# Shaping a minibinder against an aromatic amino acid hydroxylase

The target is a Lewinellaceae protein of the biopterin-dependent aromatic amino acid hydroxylase family, possibly a single domain: MFLKQEYNRYSPQDHETWSILFRRQRDTVVKSASAAYQDGYNKLAIDPDKIVQVETFNEVLRSYCGWTIRGVSGLVPNKEFFDMLINRQFPVTVFIRKREELDYAKQPDIFHDVIGHVPMLLNEVFVSFIVDFSRISRRYLHHPKAVDYLSRLYWFTLEMGLITEENKIKPYGGAIITSKDEINNIRSDISKKHQFDIWKLINTPIKLMIQTEYFIIQNYNQLFNSLKDLERILQEEFTPSPAV

The starting design is a helical minibinder of 75 residues: MSEQEKKLFEALSKLDSYPTKEEIDAAVDHFVDIISSYTDTEEEFDKVLTQFIENGGDLRYAEEVFMRYQYRKRQ

This is the structural model for those sequences.
Amino acid sequence: MFLKQEYNRYSPQDHETWSILFRRQRDTVVKSASAAYQDGYNKLAIDPDKIVQVETFNEVLRSYCGWTIRGVSGLVPNKEFFDMLINRQFPVTVFIRKREELDYAKQPDIFHDVIGHVPMLLNEVFVSFIVDFSRISRRYLHHPKAVDYLSRLYWFTLEMGLITEENKIKPYGGAIITSKDEINNIRSDISKKHQFDIWKLINTPIKLMIQTEYFIIQNYNQLFNSLKDLERILQEEFTPSPAV
Amino acid sequence: MSEQEKKLFEALSKLDSYPTKEEIDAAVDHFVDIISSYTDTEEEFDKVLTQFIENGGDLRYAEEVFMRYQYRKRQ
Repeated sequence: MFLKQEYNRYSPQDHETWSILFRRQRDTVVKSASAAYQDGYNKLAIDPDKIVQVETFNEVLRSYCGWTIRGVSGLVPNKEFFDMLINRQFPVTVFIRKREELDYAKQPDIFHDVIGHVPMLLNEVFVSFIVDFSRISRRYLHHPKAVDYLSRLYWFTLEMGLITEENKIKPYGGAIITSKDEINNIRSDISKKHQFDIWKLINTPIKLMIQTEYFIIQNYNQLFNSLKDLERILQEEFTPSPAV
Repeated sequence: MSEQEKKLFEALSKLDSYPTKEEIDAAVDHFVDIISSYTDTEEEFDKVLTQFIENGGDLRYAEEVFMRYQYRKRQ
């Protein structure tokens, strides 16, 4: 499940691929990203010319927010994933996409996982949401219907989340930030933008292609404050798992 | 469950508890091939795929499939 990053095995072409992706992402940050993402991105000062080195990056990341990234071999099961988030560890892949995948990766790589998600970990209110959401989620994983609700909340916030800033809609979700097609789609009249509502959200099926629905928060406290309603909904419909 | 859904669950059951990225890559291609074999539109494809992920899939497969679909669309 866990992998040590073999940093010396990255080729010069691997680092060049990172550099191209990084410079393209910098343009997205300037033009499109939410303020919280921009603040974290700028503070981390990630090297544009070299793939992030997990060990040295964790020294910086831990000092800012108490988080670390941890290399994983692939799919982390839901229980372990939420346990990692509770412990302020974010799972990342340790490979970079091949050069022919430069425009569209076949699967998440170290660029997607780090650049998409890690800057938001420097926002304390957003982190409070992640950690408490994970603590709640851990207790309901044996109920498939509960997992549907939890998956929808995860998808419409951590991956596809939008926030209103100065009357403009800005992404904070990791999948949007690293997808030029999704960045363009949030500006389109085709997609429906709902005001954040936990009850509507958990009853809205996810889509795995271009999104037709998004949820917009007014501030990150709205996410954190919704968790009491989520927990009440789950407690009324399902029996939570005991700690053992 | 439908015959197609059963085939998708069977493909998942062949993975280890902690599959590697290479095993996931092959599995996601297999899922996309199965669903493509009986869907005619992108909307129909997405609906089937979403139902599969929500009805017992793993949350991290959503990201894998999301990125794979965008990659294939550009080929």

The site is built largely from target loops around L75, P108 and L208, alongside a helix bearing R152 and W155. The binder meets it mainly with helices 3 and 4, helped by the beginning of helix 2 and the preceding loop. All structures and binding outcomes here are computational estimates, and none has been measured.

## 1. F45→E, D58→L, E63→S

This variant is a much poorer predicted binder than the starting design, and it has no reliable bound arrangement. In the starting design, binder E63 hydrogen-bonds to target H112 and rests against P108, a reach serine probably cannot match. Binder F45 only grazes target M209, and D58 has no lasting contact. The three effects cannot be separated.

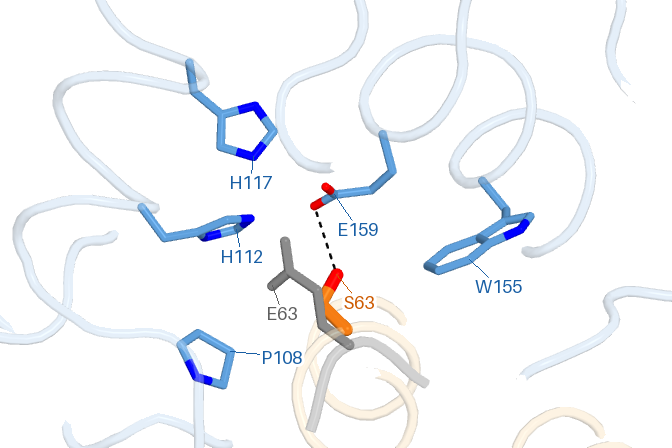
E63→S near target P108, H112 and W155, with the old side chain gray, the new one orange and target residues blue. The close-ups each come from a single predicted structure, whose polar contacts are dashed; the description keeps to bonds found in a majority of the models.

## 2. K21→S, D58→L, M67→D, Y71→V

Predicted binding is far weaker, and the binder cannot be placed with confidence. Binder K21 originally lies against target T93, F95 and Q107, M67 against P108 and H112, and Y71 along Y104 to K106. All three become shorter, which plausibly strips away packing surface.

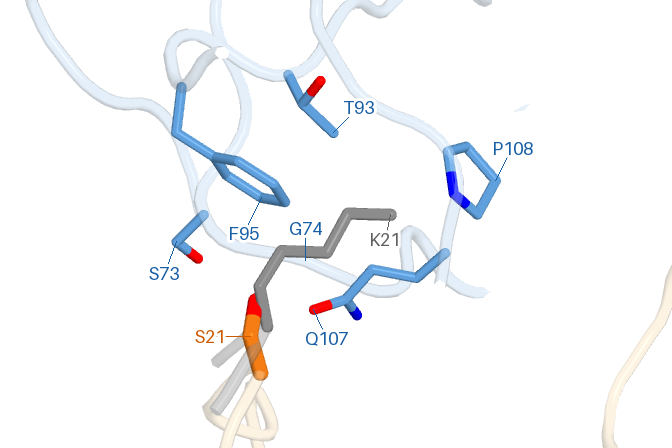
K21→S, overlaid on the earlier complex, near target S73, F95 and Q107.

## 3. E42→R, E54→F, E64→N, Y71→F

Computed binding goes down sharply, leaving no dependable complex. Phenylalanine cannot keep the salt bridge from binder E54 to target R152. The other changes alter binder contacts with target M209 (E42), Q107 (E64) and Y104 (Y71), so the salt bridge is only one suspect.

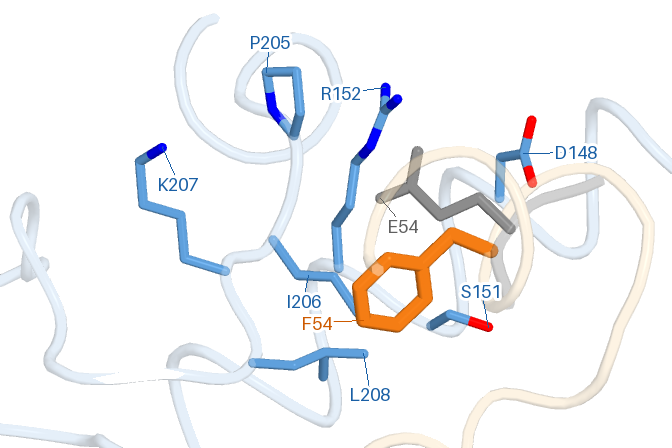
E54→F, overlaid on the earlier complex, near target D148, R152 and I206.

## 4. E63→N

This single change is predicted to diminish binding greatly, again without a trustworthy placement. Binder E63 sits near the acidic target residues D113 and E159, so removing its charge might look helpful. Asparagine is also shorter, however, and the result suggests that glutamate's reach or charge is worth more than the repulsion costs.

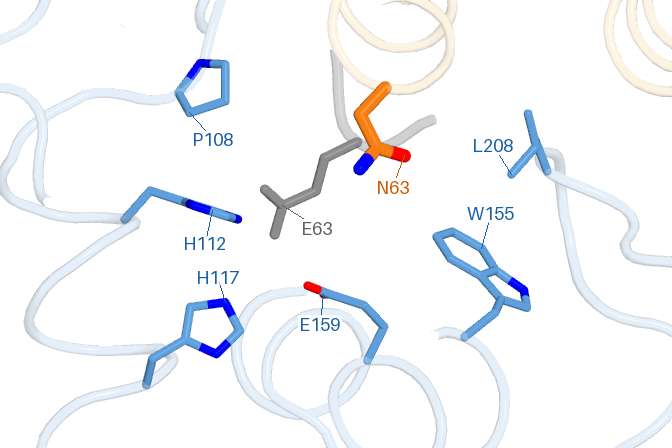
E63→N near target H112, W155 and E159.

## 5. N55→H, E63→V, V65→Y

The variant is predicted to bind much more weakly, and where it would sit is uncertain. Valine at binder position 63 is another short, uncharged replacement. Tyrosine may also crowd target L208, which binder V65 touches, while binder N55 has no stable contact to lose.

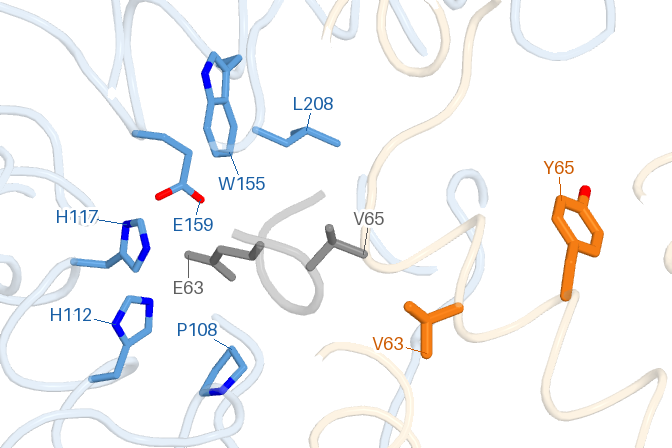
E63→V and V65→Y, overlaid on the earlier complex, near target H112, W155 and L208.

## 6. D25→E

Predicted binding is much stronger, and this becomes the best design so far. Binder D25 skims target K106 and Q107, and E25 skims only Q107, so local contacts do not explain the gain. The whole binder shifts. Its P19 trades a backbone hydrogen bond to target L75 for one to S73, while its E43 and D46 gain packing against target M209 and L208.

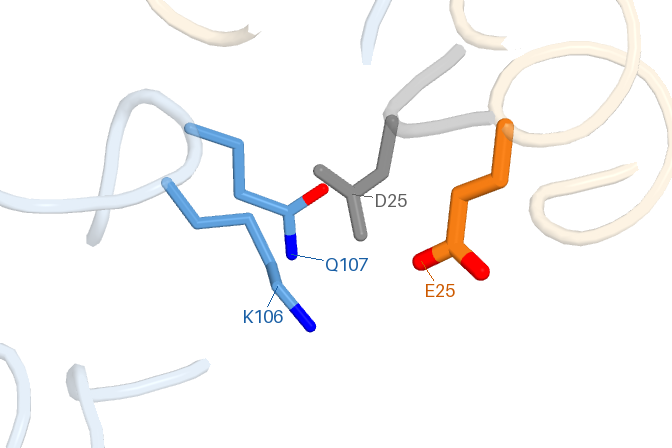
D25→E near target K106 and Q107.

## 7. D46→P, L49→V, L59→K, R68→L

Against the E25 design, computed binding falls steeply and no convincing complex emerges. Binder D46 and R68 hydrogen-bond to the target backbone at L208 and K106, which the replacement side chains cannot do. Proline may also distort helix 3. Binder L49 is shortened beside target L208, and lysine brings a charge to where binder L59 nestles against target S151, W155 and I206.

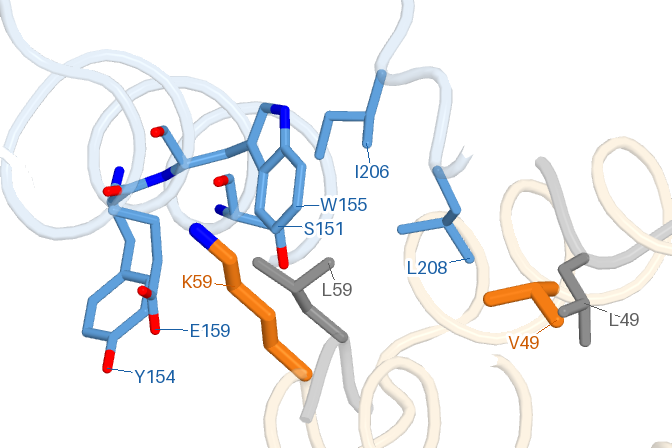
L59→K and L49→V, overlaid on the earlier complex, near target W155, I206 and L208.

## 8. K21→D, I24→V, E63→S

This is a far poorer predicted binder, with no well-defined position on the target. Shorter side chains replace binder K21 against target F95, I24 against G74 and L75, and E63 against W155. In the best design so far, E63 no longer bonds to target H112, so any need for glutamate here may extend beyond that bond.

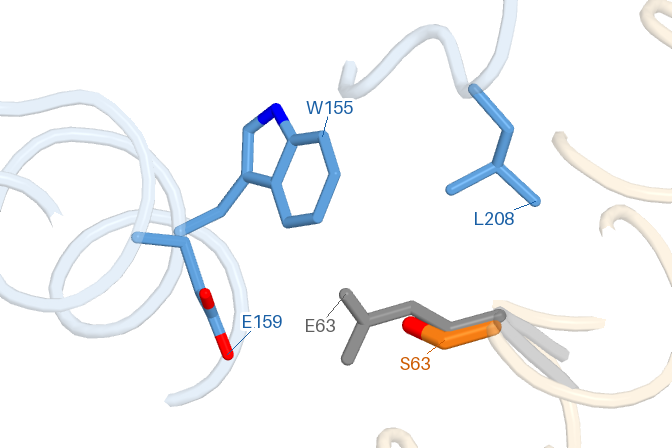
E63→S, overlaid on the earlier complex, near target W155, E159 and L208.

## 9. D16→P, E25→D, D58→Q

Together these changes are predicted to boost binding, and all are carried forward, including the return to D25. Binder D58 only brushes target V76 and N78, whereas the longer Q58 hydrogen-bonds to the V76 backbone. Binder R60 gives up its own bonds to those residues, forming a salt bridge with target D113 and packing against L75 and P108. This rearrangement is a plausible source of the gain, although no change is isolated. Binder P16 makes no persistent contact.

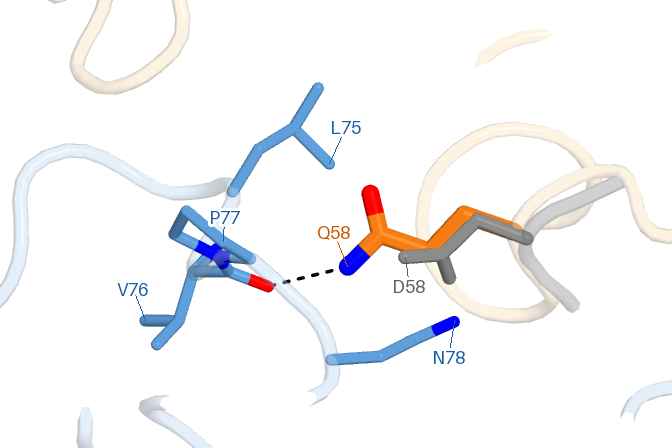
D58→Q near target V76, P77 and N78.

## 10. A11→G

Computed binding goes down markedly, so A11 stays. Neither residue has a lasting target contact, and a new hydrogen bond from binder R74 to target Y104 does not explain a loss. Glycine favors helices much less than alanine does, so it may destabilize binder helix 1.

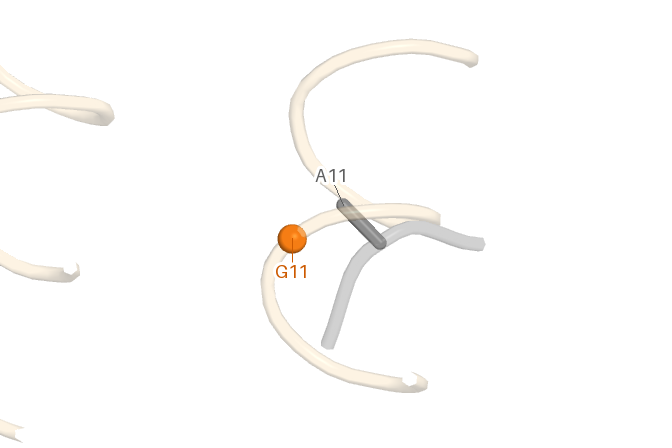
A11→G, with no target residue close enough to be drawn.

## 11. Y61→A

Predicted binding is about the same, and the best design so far keeps Y61. Both side chains at this binder position touch target L75, which suggests that the aromatic ring adds little.

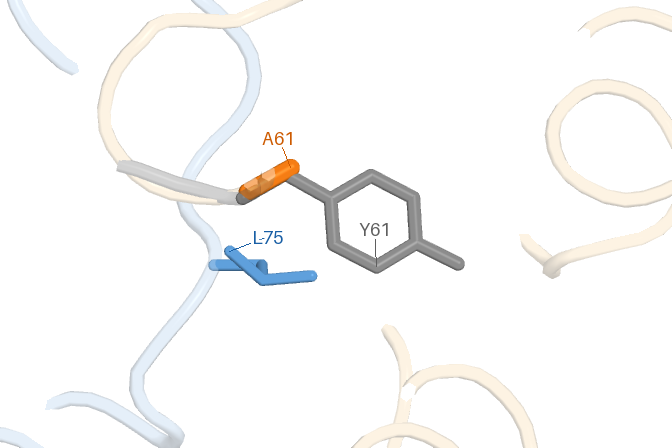
Y61→A beside target L75.

## 12. Y18→P, Q58→I, A62→L

The variant is predicted to bind far more weakly and has no credible docked structure. Isoleucine cannot make the side-chain hydrogen bond from binder Q58 to target V76. Proline removes the binder Y18 ring from target M1 and P77, and leucine may be too bulky where binder A62 just reaches target L208.

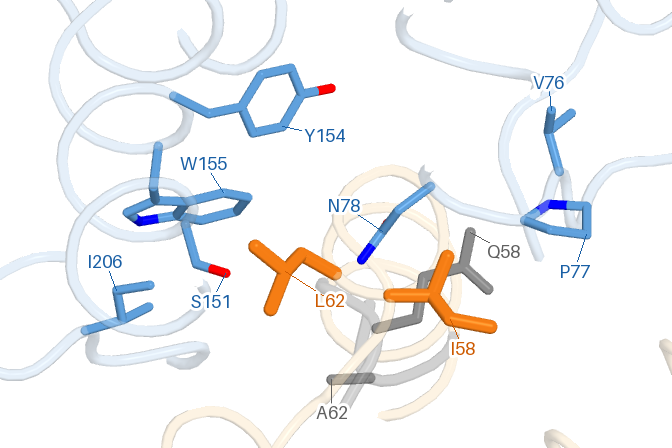
Q58→I and A62→L near target V76, N78 and W155.

## 13. K7→R, Y61→A, E64→V, F66→W

Computed binding goes up, and the best design so far now carries all four changes. Like F66, binder W66 lies against target L208 and M209, but its indole NH can also donate a hydrogen bond, and one appears with the L208 backbone. Binder A61 and V64 touch the target only lightly, and R7 has no stable contact.

Elsewhere, binder L15 and P16 settle against target L75 and P77, and Q58 adds a bond to target N78, while binder Y18, P19 and I24 lose contacts. Tryptophan is an attractive explanation for the gain, but it is not tested alone.

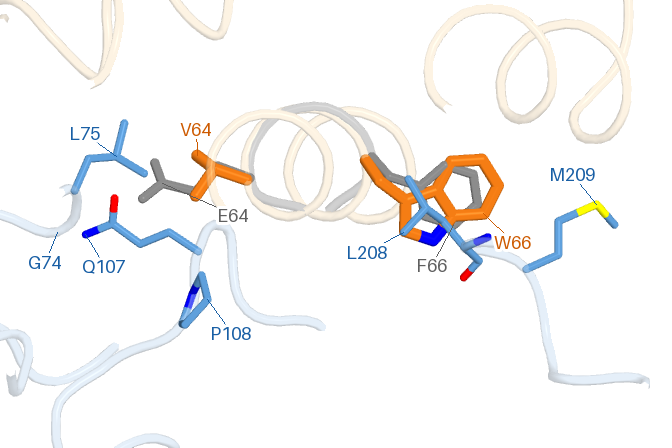
E64→V and F66→W near target L75, P108, L208 and M209.

## 14. Y18→H, I53→V, V64→P, W66→Y

Predicted binding is much weaker. Binder Y66 keeps the packing against target L208 and M209 but loses the backbone hydrogen bond, and V53 loses isoleucine's packing against target I206. Binder P64 gains contact with target L75 and P108, yet may strain helix 4. Binder position 18 stays marginal to the interface. The bonds from binder T50 to target I206 and from binder Q58 to target N78 also disappear.

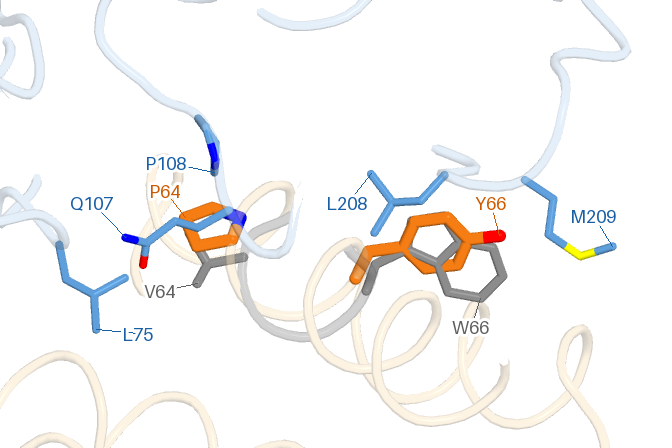
V64→P and W66→Y near target L75, P108, L208 and M209.

## 15. R74→Q

Computed binding hardly moves, and R74 is retained. Binder Q74 still rests against target Y104 but lacks arginine's hydrogen bond to it, so that bond appears dispensable.

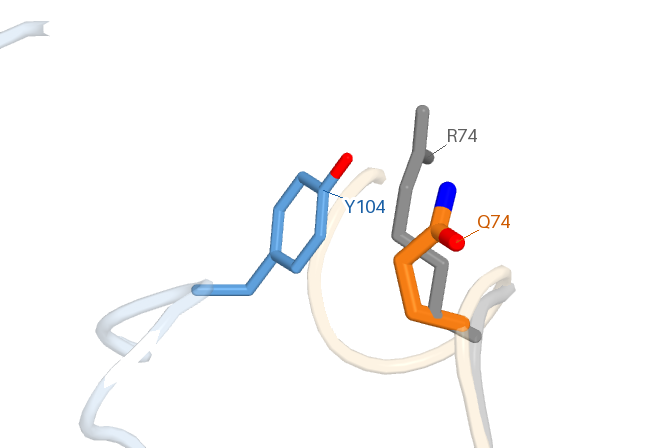
R74→Q beside target Y104.

## 16. L15→Y, E42→R, E43→L, R68→M

This variant is a much poorer predicted binder. Binder Y15 and R42 keep their contacts with target L75 and M209, but L43 loses touch with M209, and M68 lacks arginine's bond to the target K106 backbone. The binder shifts, its L59 gaining contacts with target N78 and F82 while its D46 lets go of target L208. The lost backbone bonds may account for some of the decline.

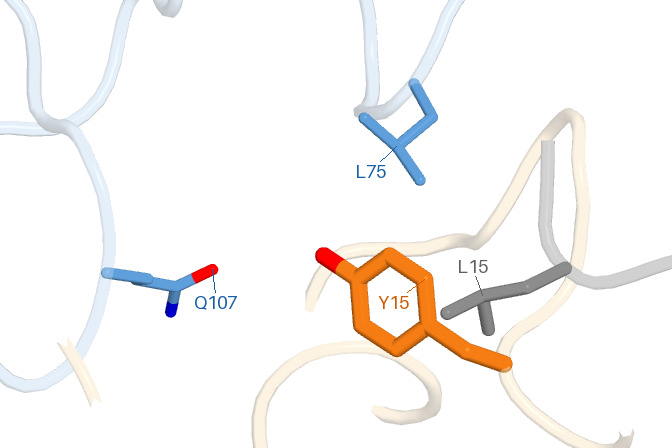
L15→Y near target L75 and Q107.

## What this target wants from a binder

The best design overall is variant 13, which differs from the start by K7→R, D16→P, D58→Q, Y61→A, E64→V and F66→W. It has a confidently modelled interface and much stronger predicted binding than the starting design.

Its sequence is: MSEQEKRLFEALSKLPSYPTKEEIDAAVDHFVDIISSYTDTEEEFDKVLTQFIENGGQLRAAEVVWMRYQYRKRQ

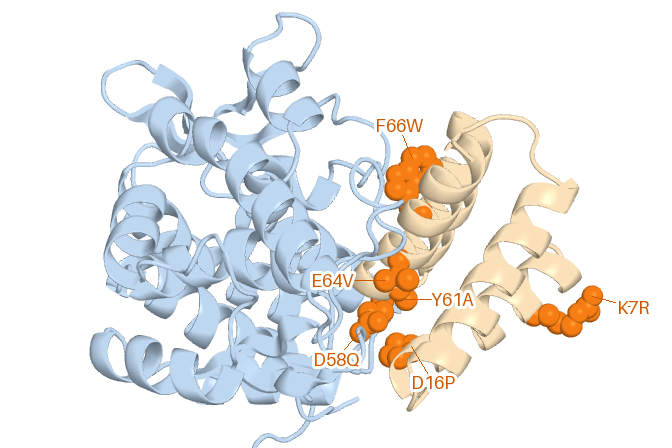
The final complex, with the target pale blue, the binder pale orange and side chains that differ from the start as orange spheres.

The predictions favor side chains that hydrogen-bond to the backbone of the target's loops. Binder D46 and W66 reach target L208, T50 reaches I206, Q58 reaches V76, and R68 reaches K106. They also favor nonpolar packing, with binder L49, I53, L59 and W66 covering target W155, I206, L208 and M209, and binder M67 and Y71 covering the target's Y104 to P108 loop. Salt bridges join binder E54 to target R152 and binder R60 to target D113. Most of these preferences are inferred from contacts and grouped changes.

Single changes give firmer evidence: the predictions favor glutamate over asparagine at binder position 63, despite nearby acids, and alanine over glycine at position 11, away from the interface. Binder positions 61 and 74 tolerate the smaller residues tried. More tentatively, the predictions argue against shortening packed side chains, replacing hydrogen-bonding ones with nonpolar ones, and putting proline within helices 3 and 4.